Scientist: The target is nucleoside 2-deoxyribosyltransferase, with this sequence: MQAPLVYLAGFDVFRPDAIEYGRYLKALCAAHGLEGLYPFDSEVTPGQTLHETARQIYAMNVAMIQRCSAVLANLNVFRGLEPDSGTAFEVGMAVALNKPVWVYFEPVASLRELVVHDDNGLDRNGFTVEDFELPRNLMLACSWAGTSSTVELGAEALAKYLSERV

The starting minibinder is: MEEKRKKARKIRRKLVKNGLFLKLFREILKEGGNDKEFAELILFILRNPDKFEEIFLNLDGSEEDKEKVVKKVIKIFKEEKEKEKNN

Co-folded model of the target and the binder:
């Protein structure tokens, strides 16, 4: 019996303790009968330029997404008021490949709770702050299979979700 | 059966709220354990809520108390694992 492969998407790879945290995330998956695929697990070829290394990492992460049964994605805000752009890209790719995406983030009722806006719903640069009563941009919020408030709850919920589909 | 599941859910909430999953993982590794042992520990806690209910209900949220609780939980787990080996 093979555990479902779960691609672990998120800005967690930029943590000061990213290697230890990656091991933690994989152990958390294992506790729920899942096998985690973590972006920093792949070996890069030594002696490459920075651009060659970036292309290799991209290719290896795409291959992991293609292999996985599901994605568990960290959609907490990162370096601003939006999720990590790389993670958002990976969610879109997984959805297009018909793979379920389970996301986790600190709960908010809507984007209007995160983004400062005036009485006309405009941000400080005059752009409309969307008002769909969704906690993230509609392309993410309309595409995910489910949400949890933390990665620990997300791993458990995704495991249950996958067991019910099989 | 229903009471046991309710206790396990309460314990899980406490583990999440106080960041204890990661602390337990770190302590297992510090003591020479591995990822499999961490998975076994988590399952043990959730399947045996009666052994842990009082410990987690009395948790006061301080970092000192969290450290004490983490070590106590791992001690109970290792003692029960040793008992199973000898049976």

Colleague: Every structure, and every gain, loss or tie in binding, is computed rather than measured.

Scientist: What do the binder mutations V16A and R26L do?

Colleague: Predicted binding is reduced, and the mutant cannot be placed reliably. V16 originally rests against the target's T150 and L153, while R26 forms salt bridges with its D17 and E20. Leucine cannot pair with those acids, a plausible cost, though neither mutation is isolated.

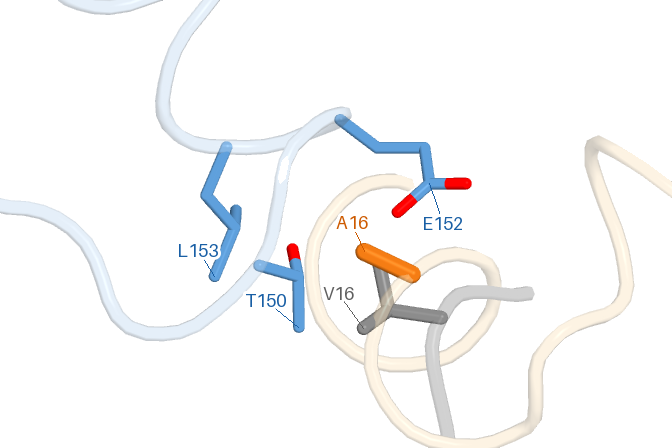
V16A near target T150, E152 and L153, with the old side chain gray, the new one orange and target residues blue. Dashes in these pictures mark polar contacts in a single prediction; the description keeps to bonds found in a majority of the models.

Scientist: And F21K, L22R and R26K?

Colleague: They are predicted to impair binding, leaving the binder's placement uncertain. F21 and L22, in binder helix 2, normally cover a patch including target Y21, Y24 and L28. Putting charges on that largely nonpolar surface may be costly.

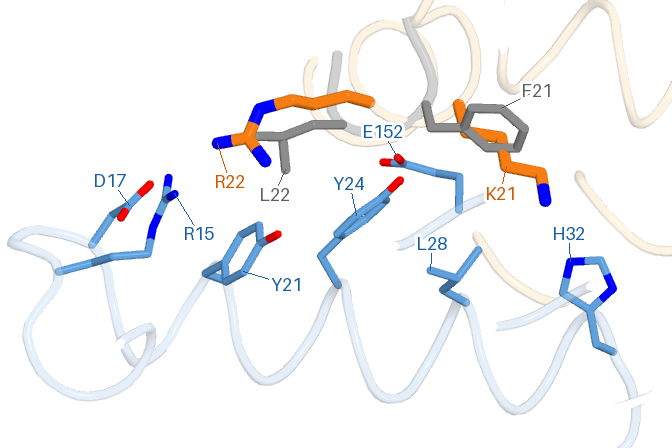
F21K and L22R amid target Y21, Y24, L28 and E152.

Scientist: What about R13E with D35E?

Colleague: Predicted binding is improved, so this becomes the working design. Position 13 has no stable target contact either way. In helix 3, E35 keeps aspartate's salt bridge to target R23 and its contact with A27. Glutamate's extra reach might help, but the contacts don't explain the gain.

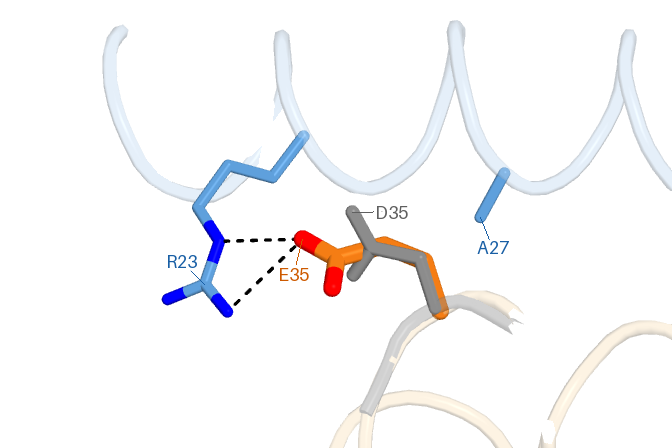
D35E beside target R23 and A27.

Scientist: How do R12A, F21Y and F44W fare?

Colleague: Predicted binding is essentially unchanged, and they aren't kept. A12 gives up arginine's salt bridge to target E156, and binder L22 loses target Y21. The tyrosine at 21 adds target L28 to the contacts with Y24 and E152, while position 44 stays out of contact. Losses and gains may cancel.

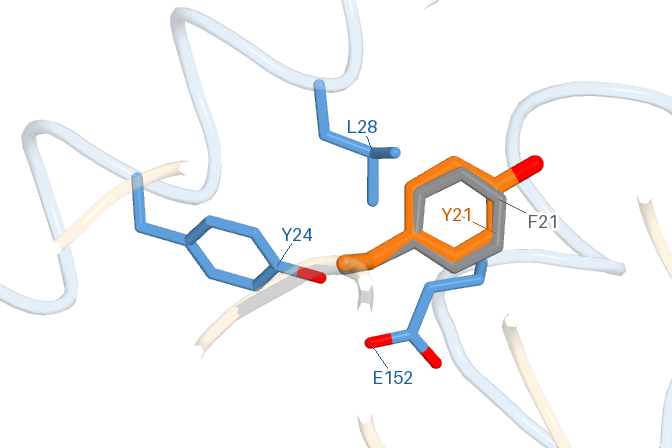
F21Y with target Y24, L28 and E152.

Scientist: And V16I alone?

Colleague: It leaves predicted binding about level and is set aside. Isoleucine retains target T150 and L153 and also reaches E152, so the extra bulk in helix 1 fits without evident benefit.

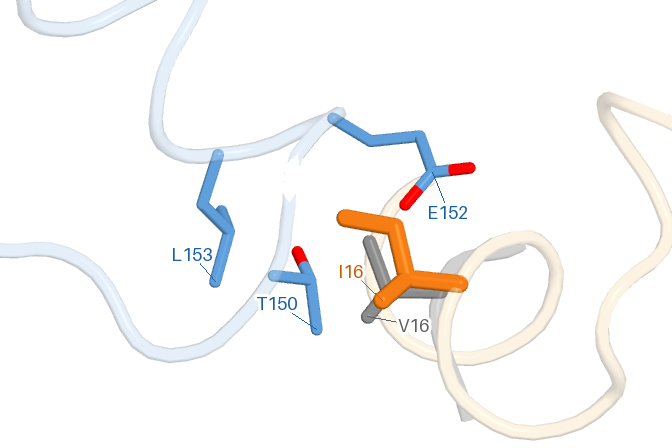
V16I with target T150, E152 and L153.

Scientist: What happens with R12S, V16A and F44W?

Colleague: This mutant is predicted to improve binding, and all three carry forward. S12 replaces the salt bridge to target E156 with a hydrogen bond, A16 still meets T150 and L153, and binder E13 now touches L153. W44 has no lasting target contact. Smaller side chains may let helix 1 settle better. Accepting A16 here also casts suspicion on R26L in the first mutant.

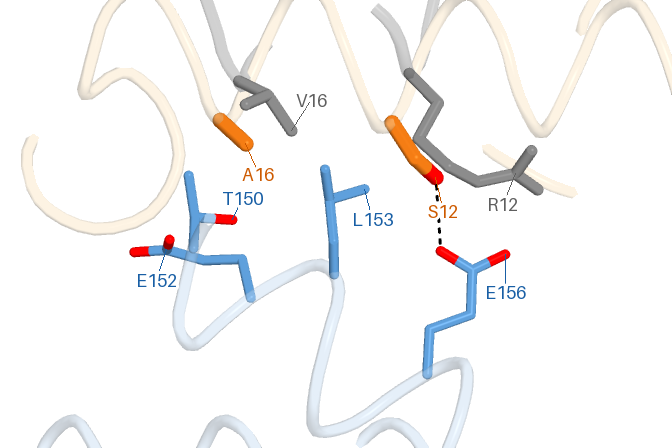
V16A and R12S near target T150, E152, L153 and E156.

Scientist: What of A16F, F25Y and L46F?

Colleague: Predicted binding is sharply reduced, with no dependable bound arrangement. In the working design, A16 lies against target T150 and L153, F25 against R23, Y24 and A27, and L46 just grazes H32. All three grow, so crowding is possible.

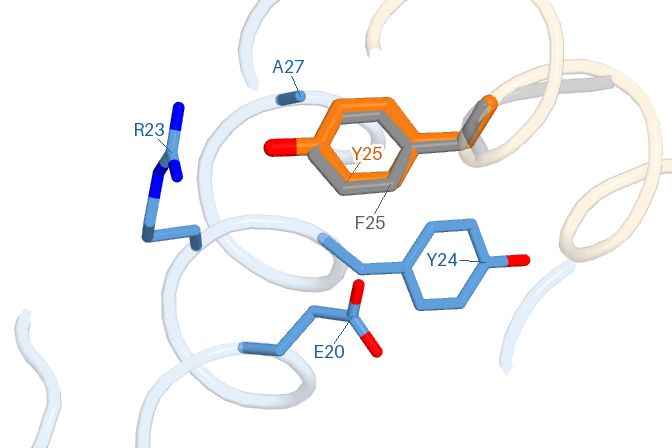
F25Y, laid onto the earlier design's pose, with target E20, R23, Y24 and A27.

Scientist: And F25Y paired with F38W?

Colleague: The pair is predicted to impair binding greatly. Both still touch target Y24 and A27, and W38 adds L28, but Y25 loses R23. Binder E35 also loses its salt bridge to R23, E13 leaves L153, and I42 leaves A31. The larger side chains may shift the binder enough to disturb neighboring contacts.

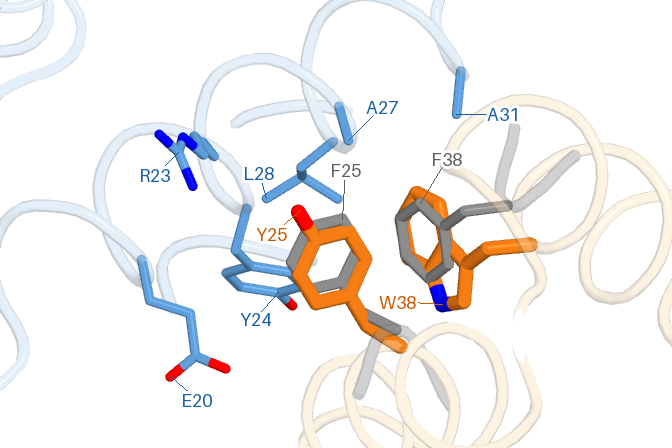
F25Y and F38W amid target R23, Y24, A27 and L28.

Scientist: How about F25M, L29V and L46V?

Colleague: Again predicted binding is much reduced, and no trustworthy complex emerges. L29 and L46 only brush target R23 and H32, respectively, whereas F25 is central. I suspect flexible methionine replaces its flat ring poorly, though the valines could contribute.

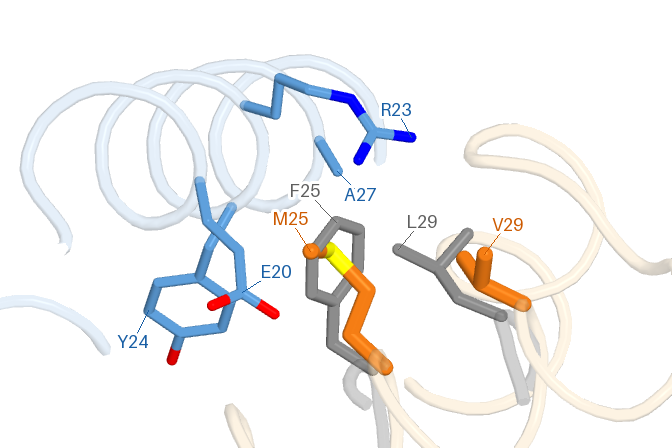
F25M and L29V near target E20, R23, Y24 and A27.

Scientist: What comes of E13R, F21V and F38Y?

Colleague: Predicted binding is heavily reduced, and the docking is uncertain. Beforehand, E13 touches target L153, F21 meets Y24 and E152, and F38 lies against Y24 and A27. Tyrosine's hydroxyl may suit that last, largely nonpolar spot badly, but the other mutations could matter as much.

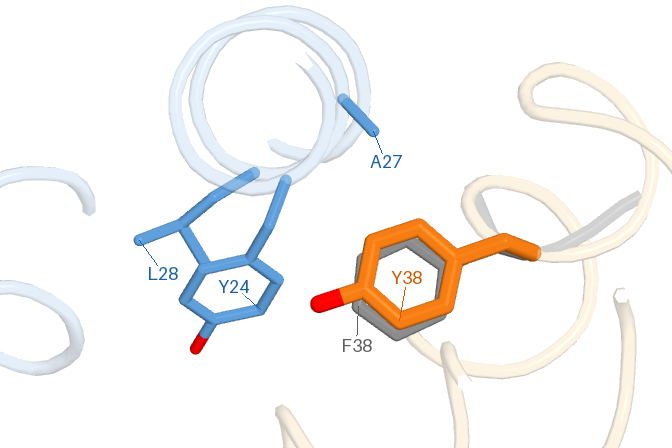
F38Y, laid onto the earlier design's pose, with target Y24, A27 and L28.

Scientist: And L43R by itself?

Colleague: Predicted binding is improved, and R43 joins the working design. Leucine has no persistent target contact, but arginine reaches from helix 3 to hydrogen-bond with the backbone of target A30 and lean against A31. Binder A39 gains A30 too. A long hydrogen-bond donor seems suited to a spot where the backbone offers the polar partner.

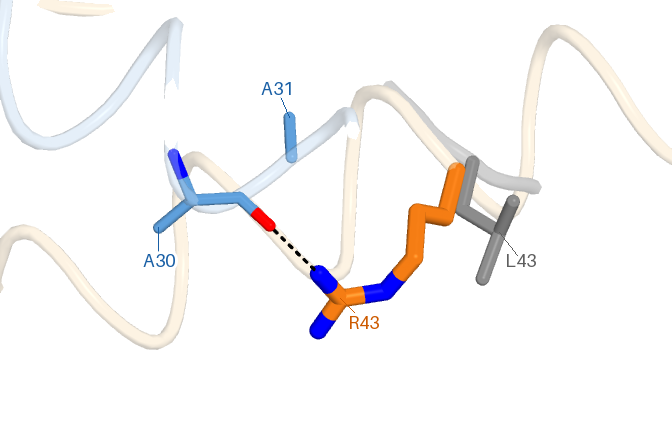
L43R beside target A30 and A31.

Scientist: What do S12I, F21H and R26E do?

Colleague: They are predicted to impair binding. I12 cannot hydrogen-bond to target E156 and only skims L153. H21 loses L28, and binder L22 loses target Y21. E26 forfeits the salt bridges to D17 and E20, which may repel it. Removing arginine's like-charge encounter with target R15 apparently doesn't offset these combined losses.

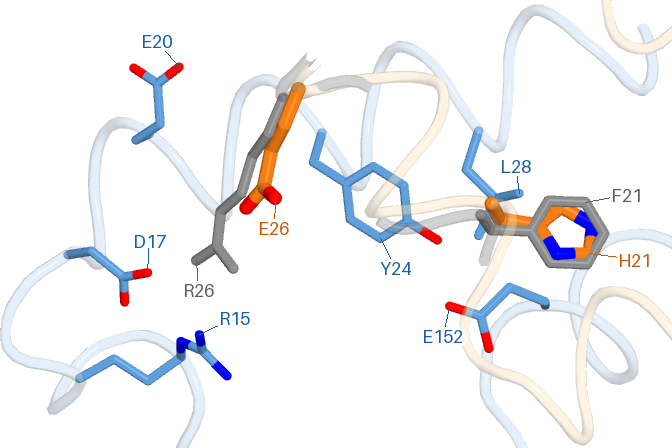
F21H and R26E amid target R15, D17, E20, Y24, L28 and E152.

Scientist: And K83E?

Colleague: Predicted binding is about the same, so K83 stays. Neither residue at this helix 5 position engages the target. Binder R43 gains a hydrogen bond to the backbone of target A31, without evident benefit.

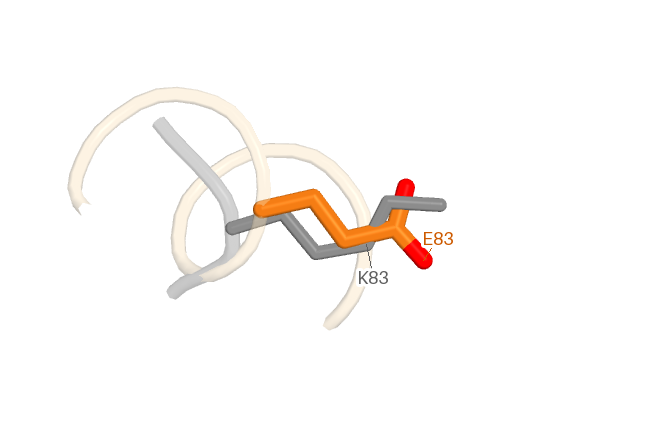
K83E, with no target residue close enough to draw.

Scientist: What about F21P?

Colleague: It makes little difference to predicted binding and isn't adopted. Proline retains target Y24 and E152 but loses L28, and binder E13 loses L153. So an aromatic ring seems dispensable here, and losing L28 is unlikely to explain the F21H mutant's decline by itself.

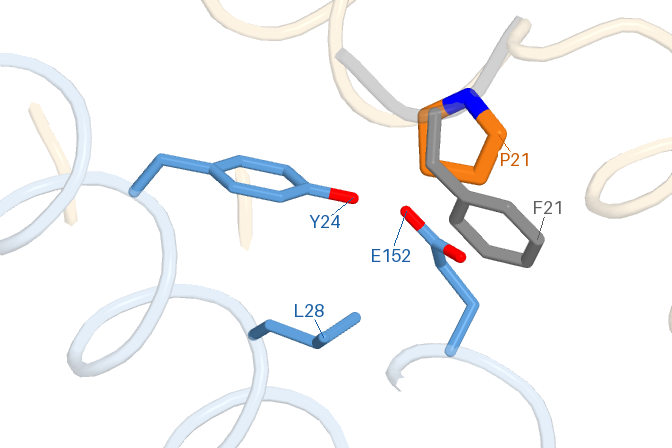
F21P with target Y24, L28 and E152.

Scientist: And R5E with L29I?

Colleague: Predicted binding holds steady, and the working design stays as it is. Position 5 remains out of contact, and isoleucine, like leucine, only brushes target R23. Both positions appear peripheral.

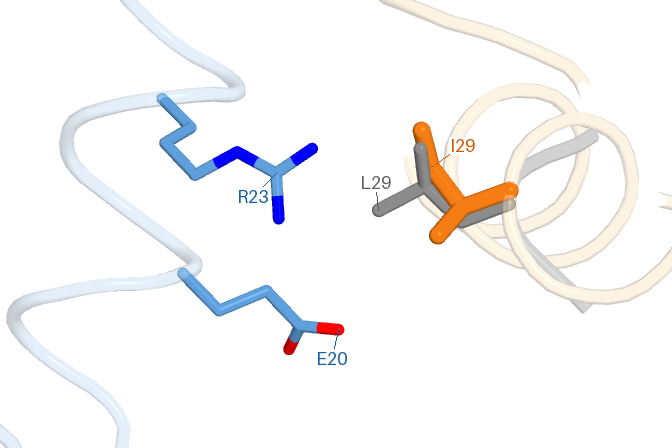
L29I near target E20 and R23.

Scientist: Which design comes out best overall?

Colleague: The one carrying R12S, R13E, V16A, D35E, L43R and F44W. Its interface is confidently modelled, and its predicted binding is greatly improved over the start. Its sequence is: MEEKRKKARKISEKLAKNGLFLKLFREILKEGGNEKEFAELIRWILRNPDKFEEIFLNLDGSEEDKEKVVKKVIKIFKEEKEKEKNN

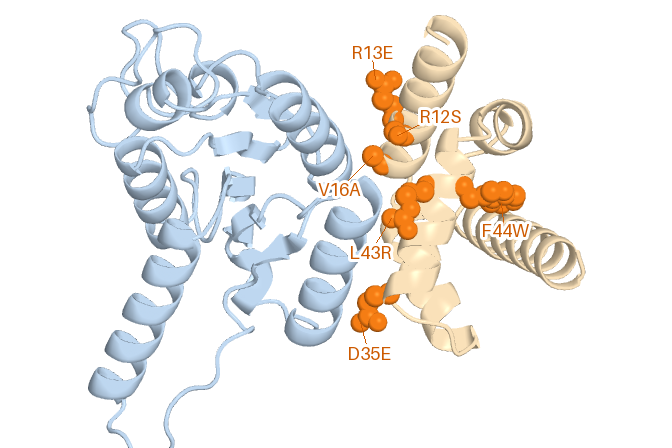
The final complex, with the target pale blue, the binder pale orange and side chains that differ from the start as orange spheres.

Scientist: So what does this target want from a binder?

Colleague: The predictions favor a nonpolar core, with binder F21, L22, F25, F38, A39 and I42 covering the target helix from Y21 to A31. Phenylalanine looks preferable at 25 and 38, although those positions only change alongside others. Position 21 tolerates proline and, within a combination, tyrosine.

Around that core, they favor arginine at 26 for target D17 and E20, glutamate at 35 for R23, and arginine at 43 for the A30 backbone, the only gain traced to a single mutation. In helix 1, serine at 12 and alanine at 16 together suit the target's T150, L153 and E156, with binder E13 alongside.

Judging from the combined mutants, the changes to avoid are charges at 21 and 22, extra bulk or hydroxyls at 25 and 38, methionine at 25, a large ring at 16, and loss of the positive charge at 26.